# Nanobody design against a putative bacteriophage protein from Serratia

Target sequence: MSMSNIQLKLKRRCDFADMFVAGAFSKVVATKNDKGRWQLFGLSTAGNMAVFVEKARGDVREWSGLDYLAKFCANIGIEKWEVHARIK

Starting nanobody, numbered sequentially rather than by an antibody scheme: QVQLVQSGGGLVQAGGSLRLSCAASVRLSSILLMGWYRQAPGKQRELVADILAGFLIFYADSGKGRFTISRDNAKNTVYLQMNRLKPEDTAVYYCHATDRSNIRVEAWGQGTQVTVSS

Folding the sequences together gives this model.
């Protein structure tokens, strides 16, 4: 068992897209933060790791609307994704 | 600065139960990943359980089926319910949190000793 953050990874757009194309994710999920902005992650096929799209150096990339996020997904070939609109 | 204050823990006989608490100085909705790690003497710190984005839960195999992570948003508190405790569960337990926007911003609780006697 690694001491690193094995449950959470960040990847820039290109690396995230490469992981998706490689079949690394069982699903892709959009989640809304407390500022009303969207974040996107892929859940690993083993179900034990979540990979978020990174903006820069540890910053999680955010989208202001689902239409922008949908364009991002389409541009990298993600045709099916889930939306979790509210954080409890 | 996020501050995490732990409570709970102590000495318990094998088969017993304990509940650990971790109160955050910020709303839990501003936290991306929050959960529990443990470290036994001479061993590396290992994951016990995490909640991601307030809904996705991960459990390490060592406590799966015996441990339950939960949260109370009104109290900004995350709990670890530990049942059917074994001597090998003896460790210092730490809560950990990462910021919702920048995962390099993180905090650790002060640690609490859990000792399970046979």

All structures and binding changes described here were computed predictions, not experimental observations.

## L32V/F58V/R104Y

The starting nanobody was the first template. Its Leu32 lay against target Leu8 and Phe52, Phe58 grazed target Gly47, and Arg104 rested on target Arg57 and Gly58, hydrogen-bonding to the Arg57 backbone.

The design was predicted to weaken binding and was set aside. Val58 met target Ile6, but the shorter Val32 lost target Leu8 and Tyr104 found no lasting partner. The losses may have outweighed the gain.

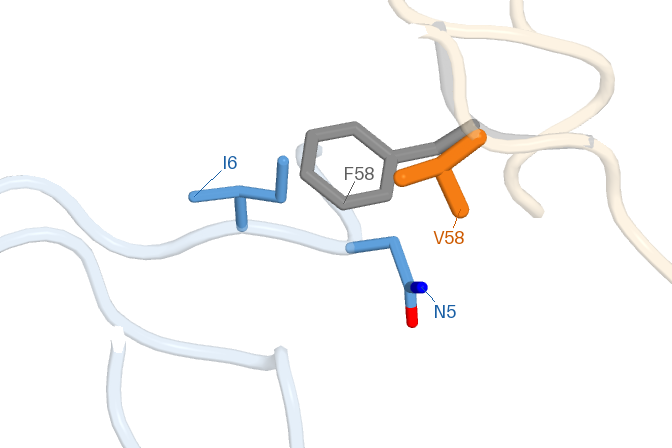
F58V near target Asn5 and Ile6, with the old binder laid onto the new pose (old side chain gray, new one orange, target residues blue). In every panel, a dashed line is a polar contact in that particular model; the description keeps to bonds found in a majority of the models.

## T98V/N102R/R104G

Binder Thr98 brushed target Leu8, Asn102 hydrogen-bonded to target Asp59, and Arg104 sat near the like charge of target Arg57.

Predicted binding was essentially unchanged, and the template stayed. Val98 leaned on target Leu8, Arg102 formed a salt bridge with target Asp59, and Gly104 lost contact. Either Arg104 contributed little or the gains offset its removal.

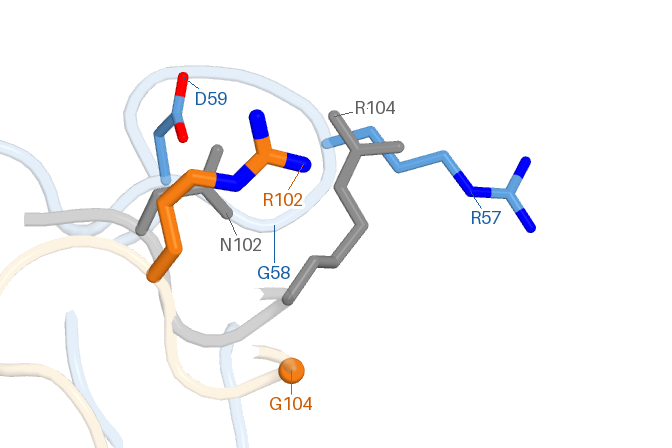
N102R and R104G beside target Arg57, Gly58 and Asp59.

## A53G/R100K/N102D

Binder Ala53 touched target Thr31, and Asn102 bonded to target Asp59. Arg100 lay along target Asn33 and hydrogen-bonded to Thr31, Gln39 and the Lys32 backbone.

These replacements were predicted to weaken binding greatly, and no reliable complex emerged. Lysine keeps arginine's charge but lacks its flat, multi-donor guanidinium group, and Asp102 could have repelled target Asp59.

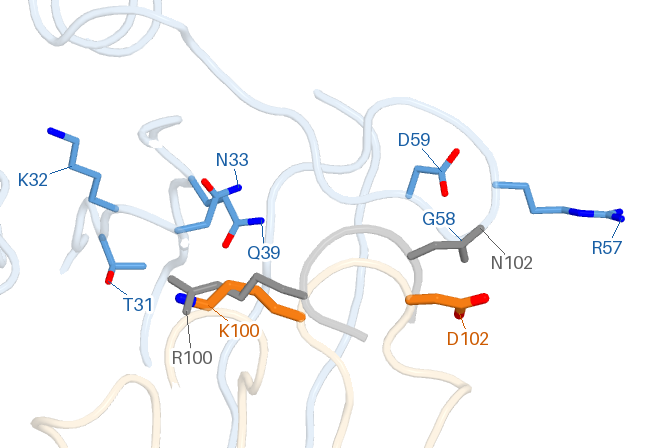
R100K and N102D with target Thr31, Lys32, Asn33, Gln39 and Arg57 to Asp59.

## F58N/R100Y/S101Y

Binder Phe58 skimmed target Gly47, Arg100 held its hydrogen-bond network, and Ser101 bonded to target Glu62 and the Val60 backbone.

A large weakening of binding was predicted. Asn58 bonded to target Asn5. Tyr100 kept a bond to target Thr31 but lost those to Lys32 and Gln39, while Tyr101 traded target Glu62 for Asn33, Asp34 and Lys35. The new contacts apparently could not replace the original polar network.

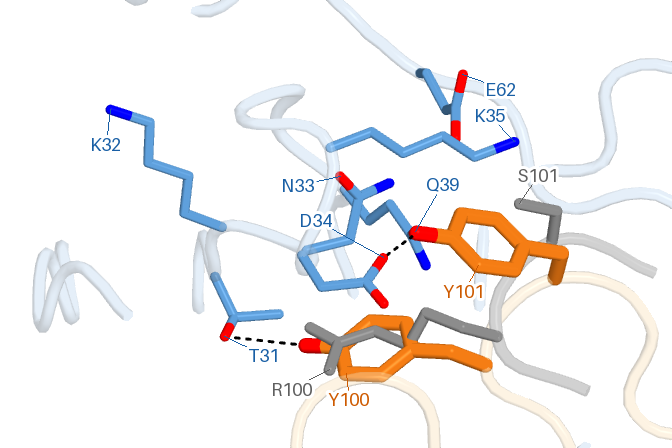
R100Y and S101Y among target Thr31 to Lys35, Gln39 and Glu62.

## D50E/F55A/R104H

Binder Asp50 had no regular partner, Phe55 lay against target Phe41 and His84, and Arg104 against target Arg57 and Gly58.

This design was predicted to weaken binding sharply. Glu50 reached target Ile6, but Ala55 only grazed target His84, and His104 scarcely met target Gly58. Removing a ring from an aromatic patch was a likely cost.

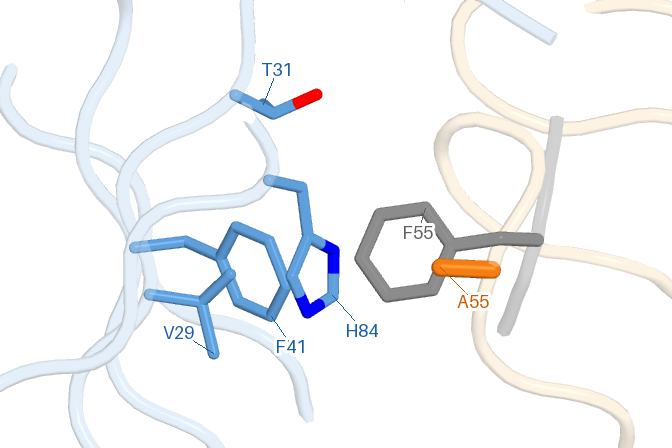
F55A facing target Val29, Thr31, Phe41 and His84.

## S29F/G54A/R104K

Binder Ser29 lightly touched target Asp34, Gly54 had no consistent contact, and Arg104 bonded to the backbone of target Arg57.

Binding was predicted to weaken severely, with no dependable placement of the nanobody. The old contacts did not explain this. Gly54 may have allowed a loop shape that alanine disfavors.

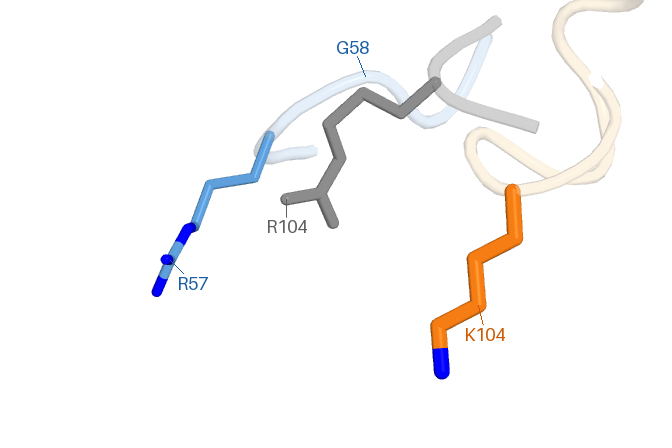
R104K near target Arg57 and Gly58, with the variant laid onto the template's pose.

## L32M/A53L/F58G

Binder Leu32 contacted target Leu8 and Phe52, Ala53 met target Thr31, and Phe58 made only a glancing contact with target Gly47.

Together the replacements were predicted to strengthen binding, and this design became the template. Met32 kept both partners, while Leu53 and Gly58 touched the target only lightly. The gains appeared nearby: binder Leu52 reached target Ile6 and Leu8, and binder Leu56 met Ile6 while leaving Phe41. Removing the ring at 58 may have let the target's N-terminal segment settle against CDR2, though no replacement was tested alone.

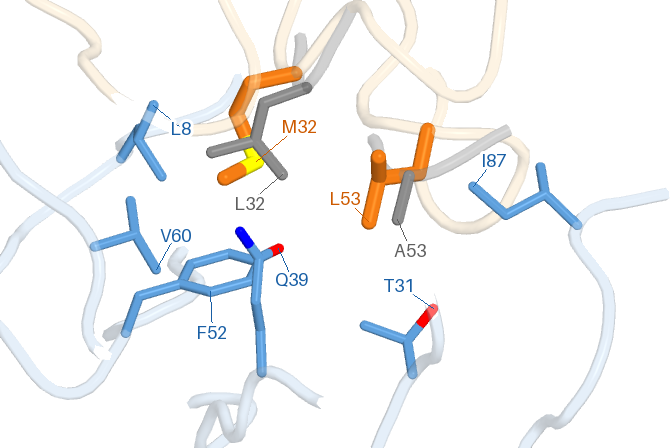
L32M and A53L with target Leu8, Thr31, Gln39, Phe52, Val60 and Ile87.

## G54L/I57N/R100M

In the new template, Gly54 lacked a stable partner, Ile57 brushed target Ile6, and Arg100 bonded to target Thr31, Lys32 and Gln39.

The prediction was for much weaker binding. The nanobody shifted, Leu54 met target Ile87, Asn57 touched nothing consistently, and binder Leu52 lost its hydrophobic partners. Met100 still lay along target Asn33 but could not donate side-chain hydrogen bonds, which probably contributed.

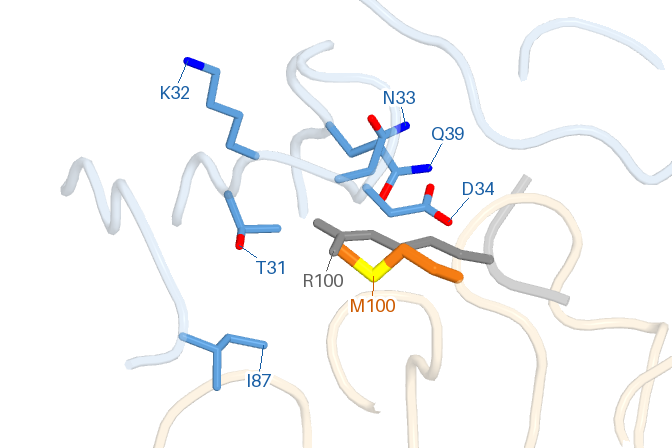
R100M beside target Thr31 to Asp34, Gln39 and Ile87.

## R27Q/L52P/F55D

Binder Arg27 formed a salt bridge with target Asp34. Leu52 nestled against target Ile6, Leu8 and Phe52, and Phe55 against target Phe41, Leu43 and His84.

The design was predicted to weaken binding drastically and gave no trustworthy complex. Proline could have distorted CDR2, and aspartate would have brought charge to a largely nonpolar patch.

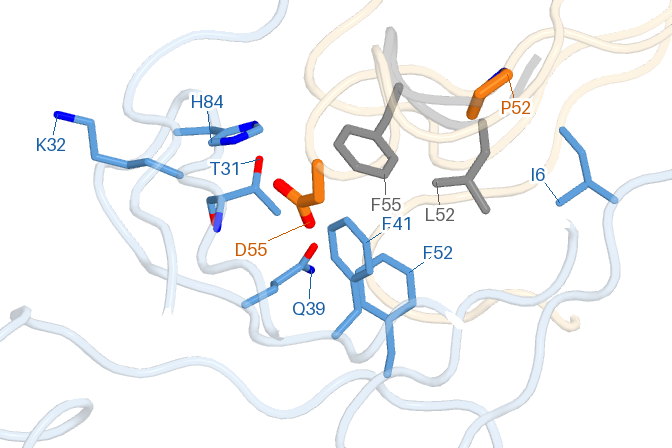
F55D and L52P, laid onto the template's pose, with target Ile6, Thr31, Lys32, Gln39, Phe41, Phe52 and His84.

## R27M/L52P/F55L

Again the replacements fell on binder Arg27, paired with target Asp34, and on Leu52 and Phe55, which covered the hydrophobic surface around target Phe52 and Phe41.

Here too, binding was predicted to weaken greatly. In a shifted pose, Met27 had no partner, Pro52 only skimmed target Ile6, and Leu55 touched target Phe41 and Phe52. Keeping position 55 nonpolar was not enough, perhaps because both designs shared the proline and the lost salt bridge.

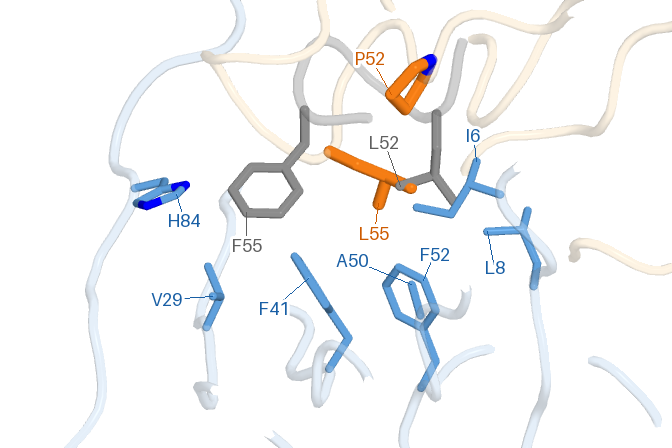
F55L and L52P near target Ile6, Leu8, Val29, Phe41, Ala50, Phe52 and His84.

## D50S/I103A/R104Y

Binder Asp50 lay against target Ile6, Ile103 against target Leu8, Leu10 and Gly58, and Arg104 against target Arg57 and Gly58.

These replacements were predicted to weaken binding. Ser50 hydrogen-bonded to target Asn5 and Ile6, and Tyr104 kept arginine's neighbors. Ala103 retained target Leu10 and a backbone bond to Gly58 but otherwise touched less, so it may have been too small.

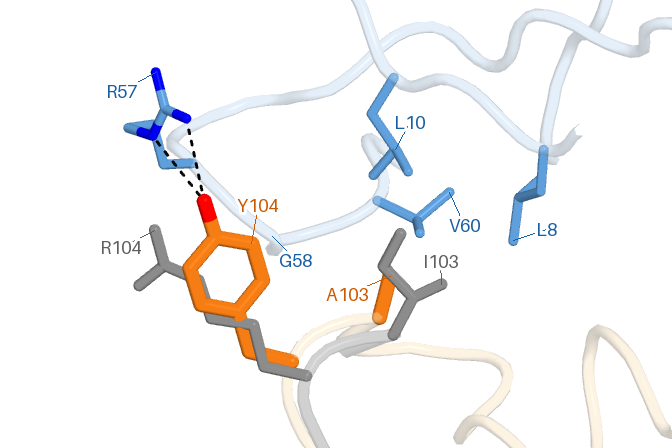
I103A and R104Y with target Leu8, Leu10, Arg57, Gly58 and Val60.

## R100G/S101I/R104D

Binder Arg100 bonded to target Thr31, Lys32 and Gln39, Ser101 to target Val60 and Glu62, and Arg104 lay beside target Arg57.

Predicted binding weakened markedly. Gly100 and Ile101 kept their backbone bonds but lost those made by side chains, although Ile101 touched target Lys35. Asp104 did not pair with target Arg57 despite the opposite charge. The lost polar network was again the likely cost.

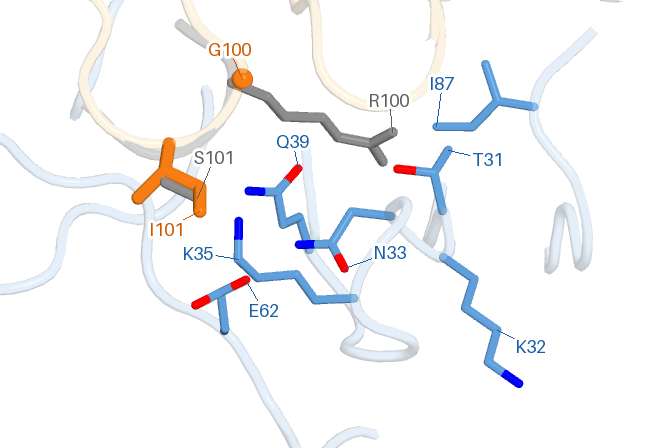
S101I and R100G near target Thr31 to Asn33, Lys35, Gln39, Glu62 and Ile87.

## L52E/I57P/Y59I

Binder Leu52 sat among target Ile6, Leu8 and Phe52, Ile57 grazed target Ile6, and the Tyr59 backbone hydrogen-bonded to target Ser4.

The design was predicted to weaken binding heavily, and its placement was uncertain. Glutamate would have faced nonpolar neighbors, while proline could have disrupted the strand leading to binder position 59.

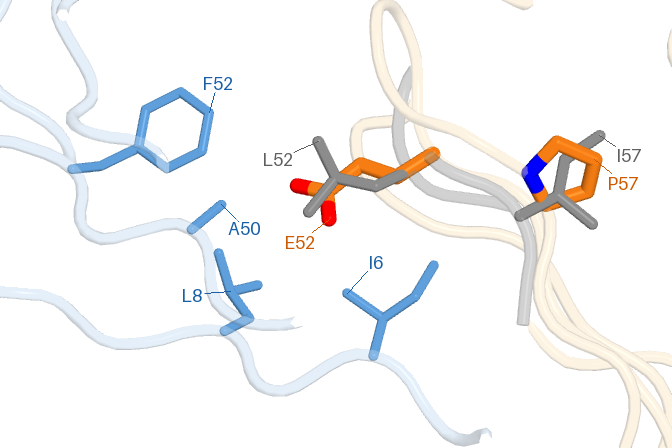
L52E and I57P, laid onto the template's pose, with target Ile6, Leu8, Ala50 and Phe52.

## L52I/G58P/Y59F

Binder Leu52 occupied the same hydrophobic site, Gly58 lightly met target Ser4 and Ile6, and Tyr59 paired its backbone with Ser4.

Far weaker binding was predicted, again without a credible complex. Two replacements were conservative, which made the rigid Pro58 a natural suspect, although isoleucine's different branching could also have mattered.

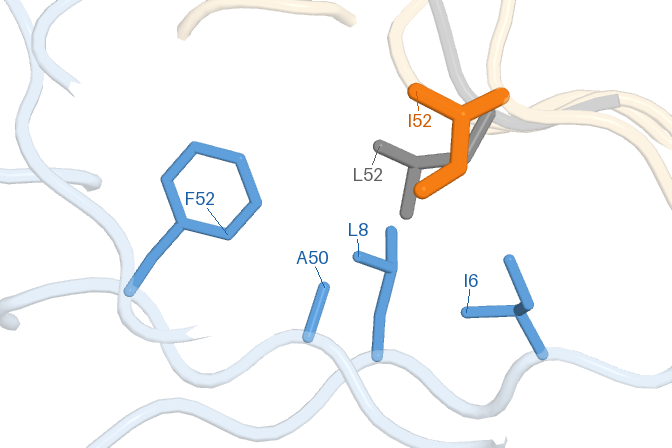
L52I beside target Ile6, Leu8, Ala50 and Phe52.

## L53W/F55W/I103V

Binder Leu53 just reached target Thr31 and Phe52. Phe55 contacted target Phe41, Leu43 and His84, and Ile103 contacted target Leu8, Leu10 and Gly58.

This combination was predicted to strengthen binding and became the template. Trp53 lay against target Phe41, Phe52 and Ile87, while Trp55 kept phenylalanine's partners and added target Lys27 and Val29. Val103 gave up target Leu8, binder Leu52 lost target Ile6 and Leu8, and binder Arg100 lost its bond to target Thr31. The broad indole rings probably compensated by covering more of the target's sheet, but their effects were not isolated.

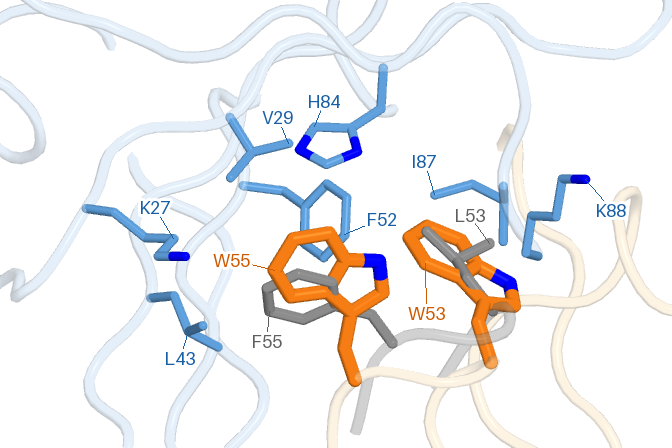
F55W and L53W with target Lys27, Val29, Leu43, Phe52, His84, Ile87 and Lys88.

## L33F/L56F/G58A

Binder Leu33 touched target Ile6 and Leu8. Leu56 fitted among target Ile6, Leu43, Asn48, Met49 and Ala50, and Gly58 skimmed target Ser4 to Ile6 and Asn48.

The replacements were predicted to weaken binding substantially, so the template stayed. Phe33 kept its partners and Ala58 pressed on target Asn5 and Ile6. Phe56, however, lost target Asn48 to Ala50, and binder Ile57 lost its backbone bond to Asn48. Extra bulk may have pried this region apart.

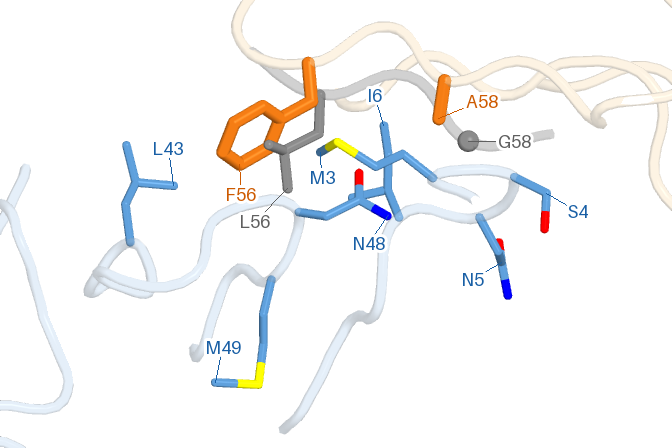
L56F and G58A near target Met3 to Ile6, Leu43, Asn48 and Met49.

## The resulting nanobody

The best design carried L32M/A53W/F55W/F58G/I103V. It was predicted to bind far more strongly than the start, with a confidently modelled interface.

Its sequence: QVQLVQSGGGLVQAGGSLRLSCAASVRLSSIMLMGWYRQAPGKQRELVADILWGWLIGYADSGKGRFTISRDNAKNTVYLQMNRLKPEDTAVYYCHATDRSNVRVEAWGQGTQVTVSS

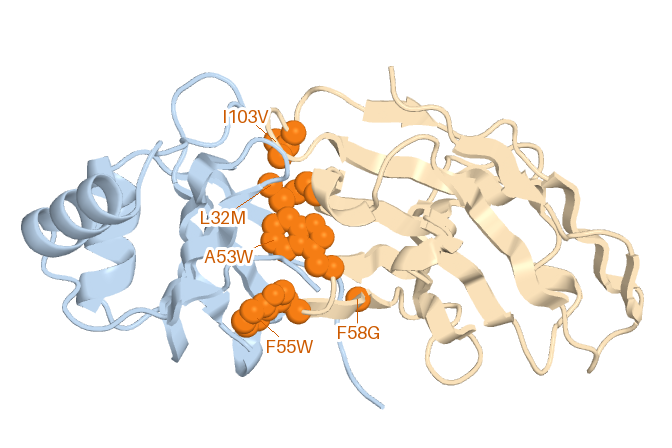
The whole final complex, with the target pale blue, the binder pale orange and side chains differing from the start as orange spheres.

## What the target wants from a binder

The predictions favored broad aromatic side chains at binder positions 53 and 55, covering target Val29, Phe41, Leu43, Phe52, His84 and Ile87. Around target Ile6 and Leu8 they favored aliphatic residues, namely Met32, Leu33 and Leu56, with room left by Gly58. Valine or isoleucine at binder position 103 suited target Leu10.

On the polar side, they favored binder Arg100 against target Lys32, Asn33 and Gln39, and Ser101 against target Val60 and Glu62. Binder positions 102 and 104 tolerated change in one design.

Every design that replaced binder Leu52, Gly54 or Arg100 was predicted to bind much more weakly. So were those that shrank position 55, enlarged position 56 or put proline or a new negative charge into CDR2. Because replacements always came in groups, these preferences remained inferences about individual positions.